The target is bacteriohemerythrin.

Target sequence: MDLVTWDNSYSVKINSIDEQHKKLIDIINRLHAAMSEGKSKEHISDILKEVLDYTKYHFTYEEELMQKAGYEDLEGHKQIHNKFISEIENFCERHKKGDLFLSFELSTSLFDWLINHIKGTDMLYTEKMLAQGLN

Starting minibinder sequence: SEEEEREEIRRVARRFERELSRILSKPPDDIKALFAYLMLYYDLREVVQQPLYRGVKALQRELDEMEARKDDVERRFRRSMRELR

This is the structural model for those sequences.
Amino acid sequence: MDLVTWDNSYSVKINSIDEQHKKLIDIINRLHAAMSEGKSKEHISDILKEVLDYTKYHFTYEEELMQKAGYEDLEGHKQIHNKFISEIENFCERHKKGDLFLSFELSTSLFDWLINHIKGTDMLYTEKMLAQGLN
Amino acid sequence: SEEEEREEIRRVARRFERELSRILSKPPDDIKALFAYLMLYYDLREVVQQPLYRGVKALQRELDEMEARKDDVERRFRRSMRELR
Repeated sequence: MDLVTWDNSYSVKINSIDEQHKKLIDIINRLHAAMSEGKSKEHISDILKEVLDYTKYHFTYEEELMQKAGYEDLEGHKQIHNKFISEIENFCERHKKGDLFLSFELSTSLFDWLINHIKGTDMLYTEKMLAQGLN
Repeated sequence: SEEEEREEIRRVARRFERELSRILSKPPDDIKALFAYLMLYYDLREVVQQPLYRGVKALQRELDEMEARKDDVERRFRRSMRELR
């Protein structure tokens, strides 16, 4: 069963960003399912790499749209993105080493970020993007 | 050494106890706390299967306690997620 199910309350009204958020939710649901089912460390590690790779792609995409829209705090948003990427990279390395508590720390960070990022911080820039006709 | 292993076991057991205590100090339907409970449970379930930690009574006792609550926590988490939107 899915941890997070998409509905319109998650929409930021920009189709391309909504589709990427749906994809990120799907990957996180797969990570949760793998942990719940006790899948191998290798299988979970593969999904973690997918989370990292897609998050990097998604953040680059958002930043390009913010630049096109003239969003005033692009550099502040980039710093938030960079910090989160570094955090995921650290979790991936610790998972490879077999660190304990990693599922707890990683998953709670991802869950908190997902909820706060999609429903909170993304709204700050989407009004600017809509005003410029970006989609 | 055996002493280093015993100290590692104590450190790990106290970490699980501390994190669970922090989780349980939150409001009963706090969605982040409910999710954290499930993730900590998954970690503890894996830890007790590792050779160093297998048979450690304190860890098994905590796992049993978390297992007893797990289904209720999962149901409350799912309800809280539905109410979030």

The structures and binding effects described here may be plausible, but all are computed rather than measured.

## Trial 1: Phe35, Gln50, Tyr53 and Arg85

The starting binder, our first parent sequence, receives Phe35Pro/Gln50Ala/Tyr53Arg/Arg85His. Phe35, in helix 2, lies against target Leu3, Ser107, Thr108 and Phe111. In the binder's loops, Tyr53 meets target Leu100, Gln50 grazes it, and Arg85 touches target Asp7.

The combination is predicted to weaken binding greatly, and no reliable complex emerges. Proline probably disturbs the helix while removing a broad aromatic contact, though the other mutations may contribute.

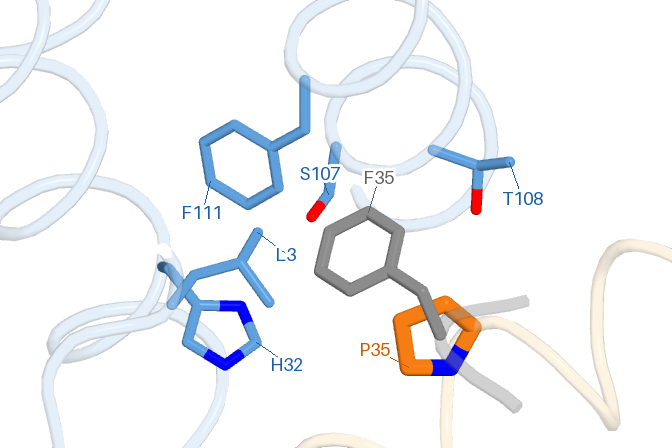
Phe35Pro near target Leu3, Ser107, Thr108 and Phe111, with the old side chain gray, the new one orange and target residues blue. Each close-up shows one of several predicted models, with close polar atoms joined by dashes; the discussion ignores those that don't recur across predictions.

## Trial 2: Arg45

Arg45Pro replaces a helix 2 arginine that hydrogen-bonds to the backbone of target Met35 and Ser36. It is predicted to be severely damaging, leaving the binder's placement uncertain. Proline cannot donate those bonds and may also distort the helix.

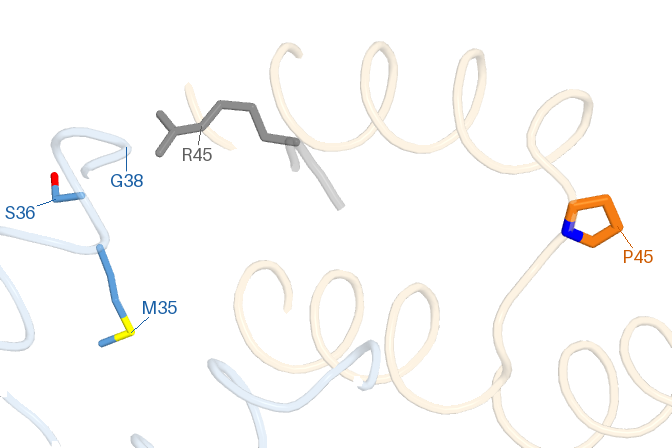
Arg45Pro overlaid on the parent's pose, near target Met35, Ser36 and Gly38.

## Trial 3: Arg15

Arg15Glu reverses a charge in helix 1, where arginine rests on target Phe101 and forms a salt bridge with target Glu105. The mutation is predicted to strengthen binding and enters the parent sequence.

Local chemistry does not explain this, since Glu15 now sits near a like charge. The benefit may arise elsewhere: binder Lys32 gains a hydrogen bond to target Asn116, while binder Met39 and Val47 reach target His32 and Phe101, respectively.

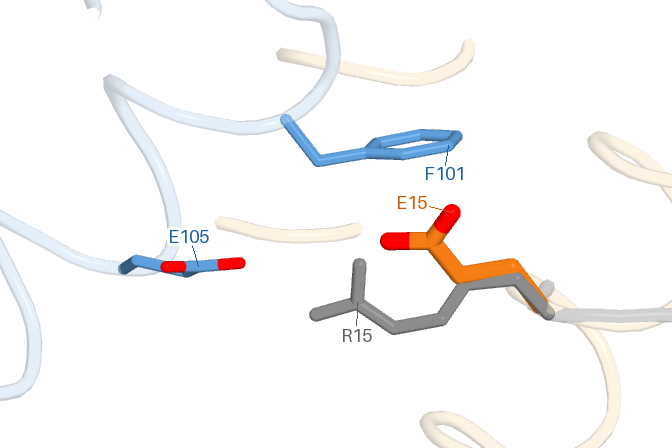
Arg15Glu beside target Phe101 and Glu105.

## Trial 4: Ala36, Met39, Leu40 and Leu84

Ala36Val/Met39His/Leu40Met/Leu84Val mainly alters helix 2. Ala36 touches target Thr108, Met39 spans target His32, Met35, Phe104, Ser107 and Thr108, and Leu40 meets target Phe101 and Phe104. In helix 3, Leu84 contacts target Ile115 and Lys119.

Binding is predicted to weaken sharply, with no dependable pose. A polar ring may fit poorly where flexible methionine lay, and valine is a poor helix former, but these effects cannot be separated.

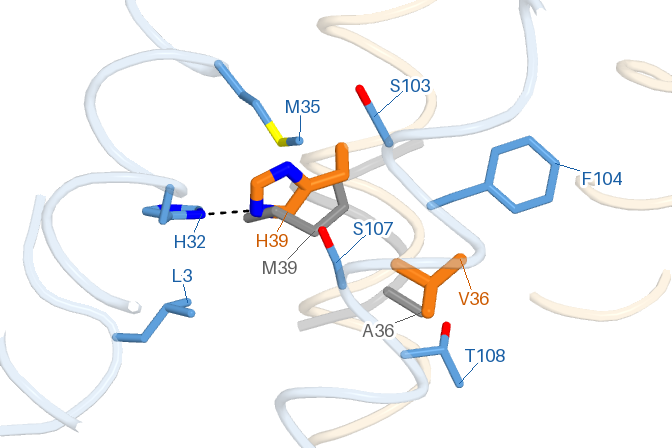
Met39His and Ala36Val among target His32, Met35, Phe104, Ser107 and Thr108.

## Trial 5: Ala36, Tyr42, Tyr53 and Arg85

Next comes Ala36Leu/Tyr42Ser/Tyr53Phe/Arg85Lys. Tyr42, in helix 2, covers target His32, Met35 and Ser36, hydrogen-bonding to the histidine. Ala36 and Tyr53 touch target Thr108 and Leu100, respectively, and Arg85 pairs with target Asp7.

Together they are predicted to be highly damaging, and the binder cannot be placed reliably. Crowding at position 36 or lost packing at 42 could be responsible.

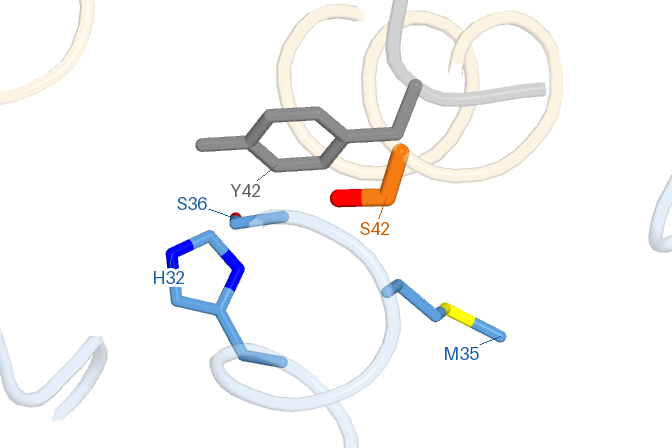
Tyr42Ser facing target His32, Met35 and Ser36.

## Trial 6: Val12, Phe35, Ala36 and Gln50

In Val12Ser/Phe35Trp/Ala36Leu/Gln50Met, the helix 1 valine being replaced touches target Leu100 and Phe101. Phe35 occupies the patch around target Phe111, Ala36 adjoins target Thr108, and Gln50 skims target Leu100.

This set is predicted to weaken binding substantially and yields no convincing complex. Enlarging two neighbors at once may hold helix 2 away from the target.

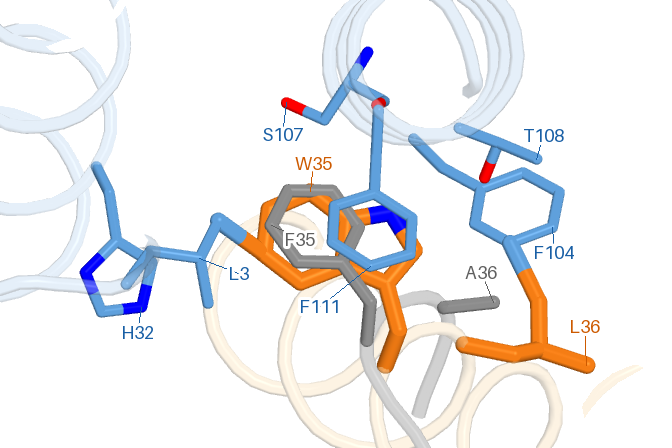
Phe35Trp and Ala36Leu near target Leu3, Phe104, Thr108 and Phe111.

## Trial 7: Arg45

Arg45Val puts a short, branched side chain where arginine bonds to the backbone of target Met35 and Ser36. The change is predicted to be very damaging, with the docking unresolved. Valine and proline both lack arginine's donors and both suit helices poorly, so either explanation remains possible.

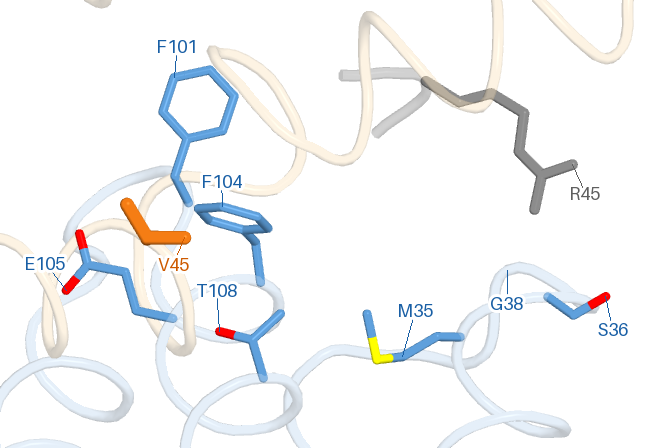
Arg45Val overlaid on the parent's pose, near target Met35, Ser36 and Gly38.

## Trial 8: Ala36 and Phe77

Ala36Ser/Phe77Ile changes the alanine beside target Thr108 and a helix 3 ring lying on target Leu3 and Phe111. The pair is predicted to weaken binding markedly.

Ser36 now touches target Phe104, while Ile77 keeps only target Leu3. Losing the aromatic contact with Phe111 is a plausible cost, as is placing a hydroxyl against a nonpolar ring.

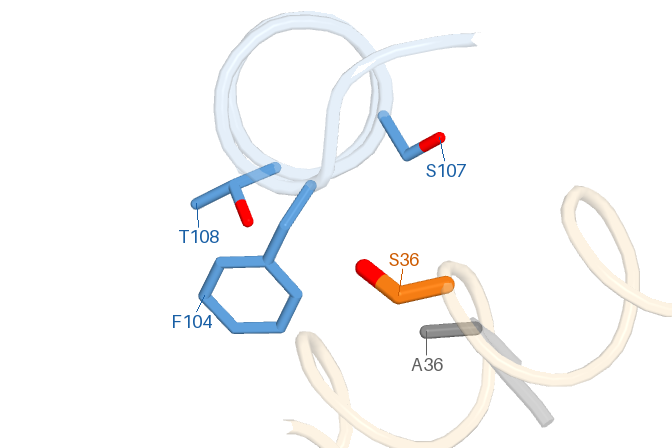
Ala36Ser beside target Phe104, Ser107 and Thr108.

## Trial 9: Lys32

Lys32Ala trims a helix 2 lysine that makes a salt bridge with target Asp112 and a hydrogen bond to target Asn116. This alone is predicted to be strongly damaging.

Alanine only brushes target Phe111 and Asp112, and the binder shifts, losing contacts with target Phe104 and Thr108 while gaining others. The lysine's polar bonds probably help hold the helix in register.

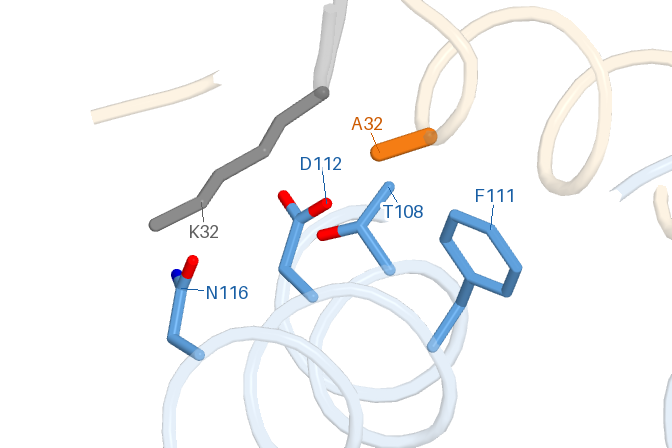
Lys32Ala near target Phe111, Asp112 and Asn116.

## Trial 10: Glu19 and Tyr42

Glu19Leu/Tyr42Leu replaces a helix 1 glutamate lying on target Phe104 and the tyrosine over target His32, Met35 and Ser36. Binding is predicted to strengthen greatly, and both mutations join the parent sequence.

Leu19 contacts both target Phe101 and Phe104, while Leu42 keeps target Met35 and Ser36 but releases His32. Exchanging a charge for a hydrocarbon beside two aromatic rings is an appealing explanation, although neither mutation is tested alone.

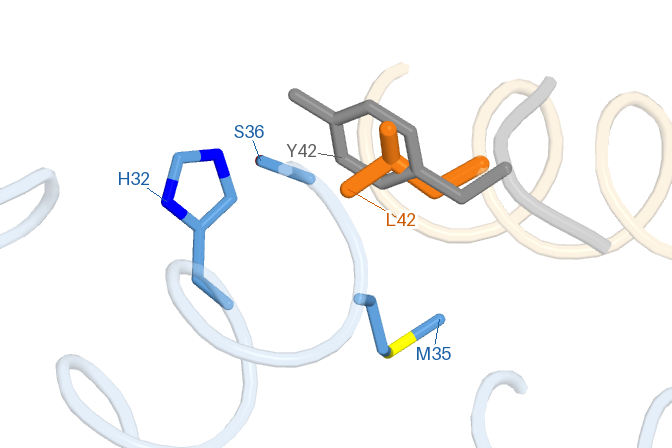
Tyr42Leu facing target His32, Met35 and Ser36.

## Trial 11: Val47

Val47Gln alters a residue late in helix 2 that contacts target Leu100 and Phe101. It is predicted to weaken binding drastically, and no trustworthy pose remains. An amide probably pays to shed water against these oily side chains.

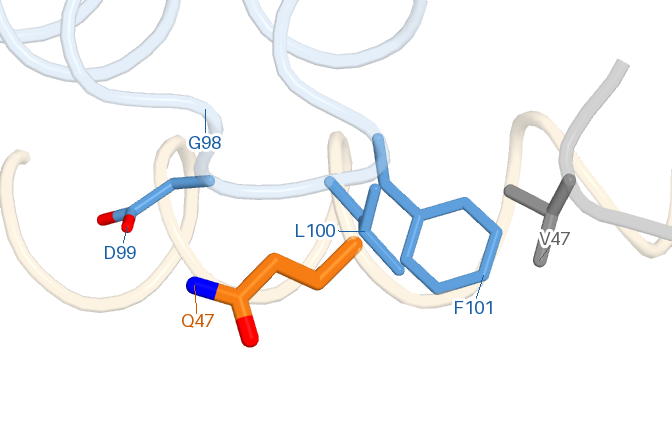
Val47Gln overlaid on the parent's pose, near target Leu100 and Phe101.

## Trial 12: Lys32, Phe35, Leu44 and Arg78

Here the mutations are Lys32Ala/Phe35Leu/Leu44Phe/Arg78Glu. Lys32 bonds to target Asn116, Phe35's patch now includes target Ile28, and Leu44 scarcely reaches target Phe101. Arg78, in helix 3, touches target Met1 and Leu3 and bonds to the Asp2 backbone between them.

The variant is predicted to be severely damaging and has no well-defined docking. Lys32Ala is a likely contributor, given its earlier result alone.

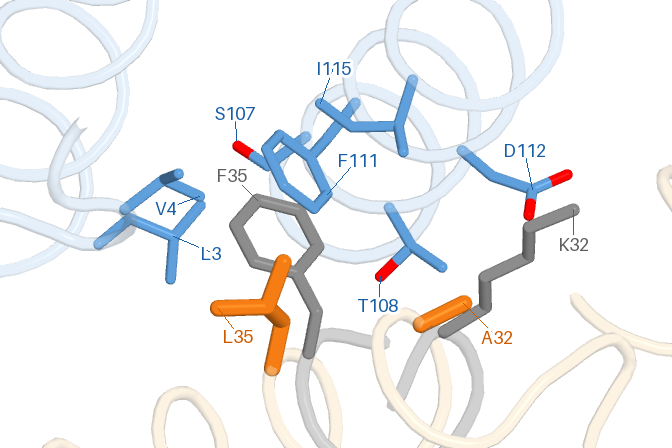
Phe35Leu and Lys32Ala near target Leu3, Phe111, Asp112 and Ile115.

## Trial 13: Leu42

Leu42Phe puts a ring where leucine meets target Met35 and Ser36. It is predicted to weaken binding, so leucine stays. Phe42 retains both contacts and adds target His32, so the contacts do not explain the decline; this site may simply prefer leucine's shape to a ring.

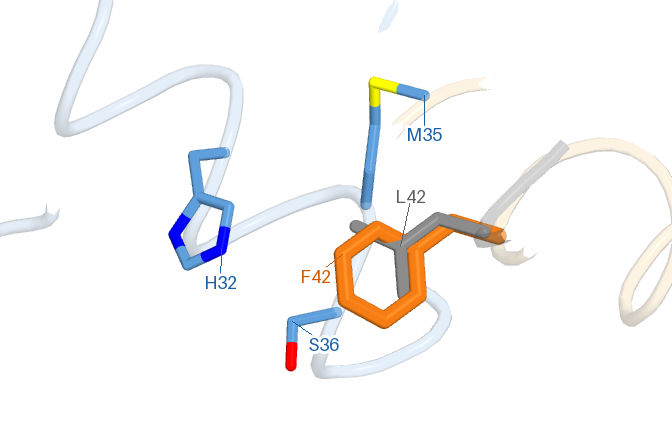
Leu42Phe beside target His32, Met35 and Ser36.

## Trial 14: Asp43, Gln50, Tyr53 and Ser80

Asp43Asn/Gln50Met/Tyr53Phe/Ser80Val runs from helix 2 to helix 3. Asp43 touches target Phe101 and Phe104 and bonds to the latter's backbone. Tyr53 and, marginally, Gln50 meet target Leu100, while Ser80 has no lasting target contact.

The set is predicted to be advantageous and becomes part of the parent sequence. Asn43 bonds to the backbone of both target Leu100 and Phe104, Met50 and Phe53 rest against that leucine, and Val80 still lacks a steady partner. Binder Glu46 also gains backbone bonds to target Lys39 and Ser40. Asparagine's ability to both donate and accept hydrogen bonds may help, as may the more hydrophobic loop.

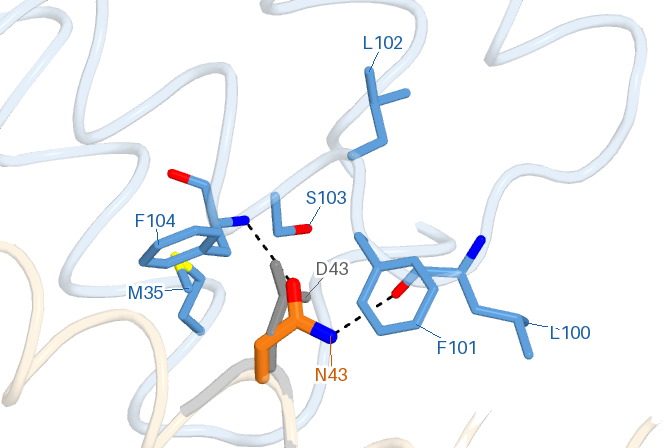
Asp43Asn near target Leu100, Phe101, Ser103 and Phe104.

## Trial 15: Val12 and Phe35

Val12Ile/Phe35Tyr enlarges a valine now only grazing target Leu100 and Phe101, and the ring on target Leu3, Ile28, Ser107, Thr108 and Phe111. The pair is predicted to be tolerated, with binding essentially unchanged, and is not carried forward.

Ile12 engages its neighbors more fully, while Tyr35 loses target Ile28. The effects may be small or may cancel.

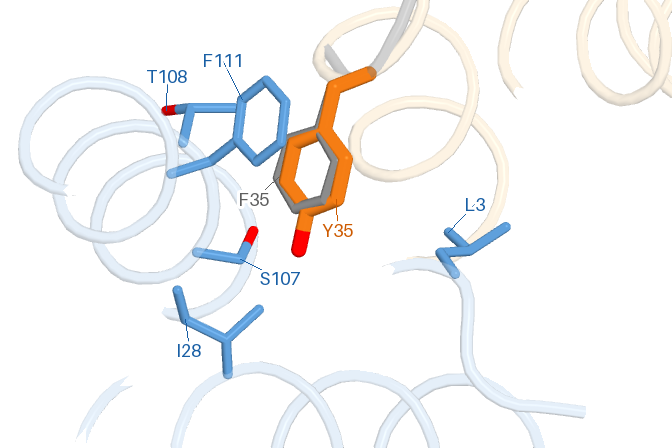
Phe35Tyr among target Leu3, Ile28, Ser107, Thr108 and Phe111.

## Trial 16: Met39

Met39Tyr replaces the methionine nestled among target His32, Met35, Phe104, Ser107 and Thr108. Binding is predicted to weaken considerably.

Tyr39 hydrogen-bonds to target His32 and reaches Leu3, but leaves Thr108. Binder Lys32 and Asn43 also lose their bonds to target Asn116 and Phe104, suggesting that the rigid ring fits only at its neighbors' expense.

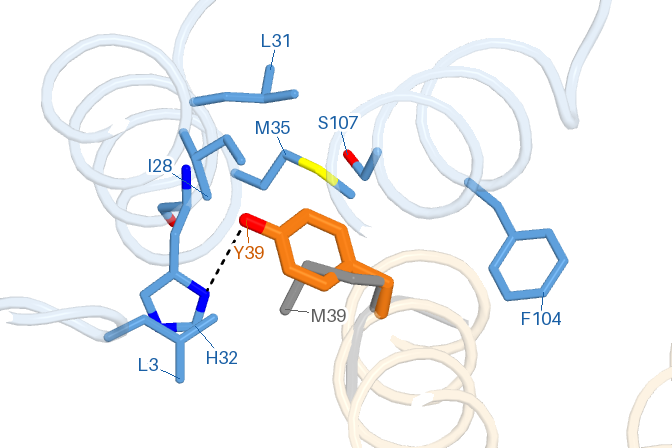
Met39Tyr among target Leu3, His32, Met35, Phe104 and Ser107.

## Trial 17: Phe16, Leu40, Leu42 and Met50

Phe16Tyr/Leu40His/Leu42Arg/Met50Trp changes Phe16 of helix 1 on target Phe101, Leu40 on target Phe104, Leu42 on target Met35 and Ser36, and Met50 on target Leu100.

These mutations are predicted to be highly damaging, and no credible pose results. Added polarity along a largely hydrophobic surface is a likely cause, though tryptophan's bulk could also matter.

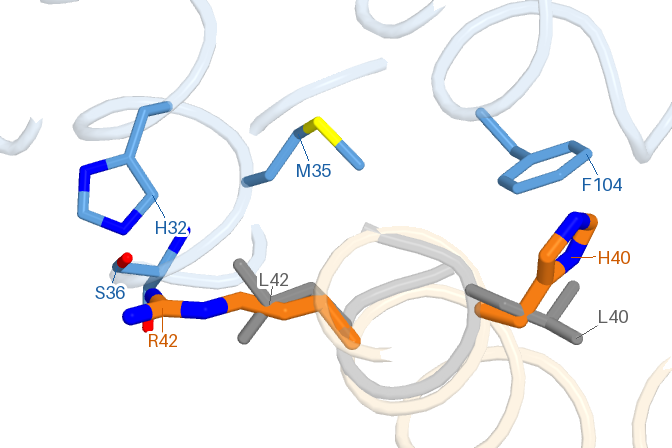
Leu42Arg and Leu40His overlaid on the parent's pose, near target Met35, Ser36 and Phe104.

## The final design and the target's preferences

The best design comes from trial 14 and carries Arg15Glu/Glu19Leu/Tyr42Leu/Asp43Asn/Gln50Met/Tyr53Phe/Ser80Val. Its interface is confidently modelled, and it is predicted to bind much more strongly than the starting binder.

Final sequence: SEEEEREEIRRVAREFERLLSRILSKPPDDIKALFAYLMLYLNLREVVQMPLFRGVKALQRELDEMEARKDDVERRFRRVMRELR

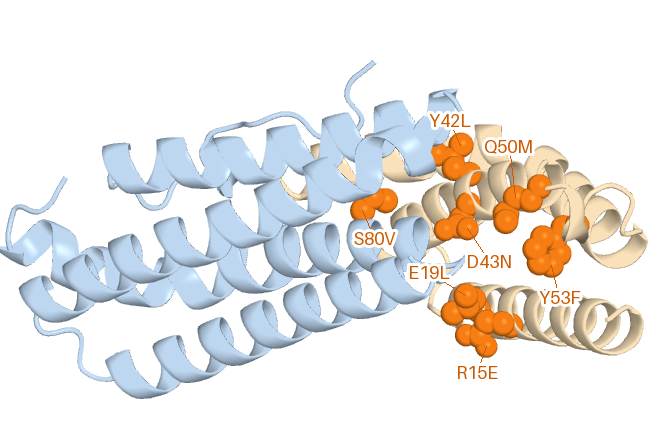
The final complex, with the target pale blue, the binder pale orange and side chains that differ from the start as orange spheres.

The predictions favor nonpolar cover for target Leu100, Phe101 and Phe104, supplied by binder Phe16, Leu19, Ile23, Leu40, Met50 and Phe53. Helix 2 carries the center of the interface, preferring an aromatic ring at 35, flexible methionine over tyrosine at 39, leucine over phenylalanine at 42 and probably small alanine at 36. Binder Phe77 joins Phe35 against target Leu3 and Phe111.

Around this core, the models favor polar anchors: binder Lys32 toward target Asp112 and Asn116, and binder Asn43, Arg45 and Glu46 toward the target's backbone. They argue against proline in helix 2, shortening Lys32 or Arg45, and glutamine at 47. Extra contacts alone are a poor guide, since larger rings at 39 and 42 reach new partners yet weaken predicted binding.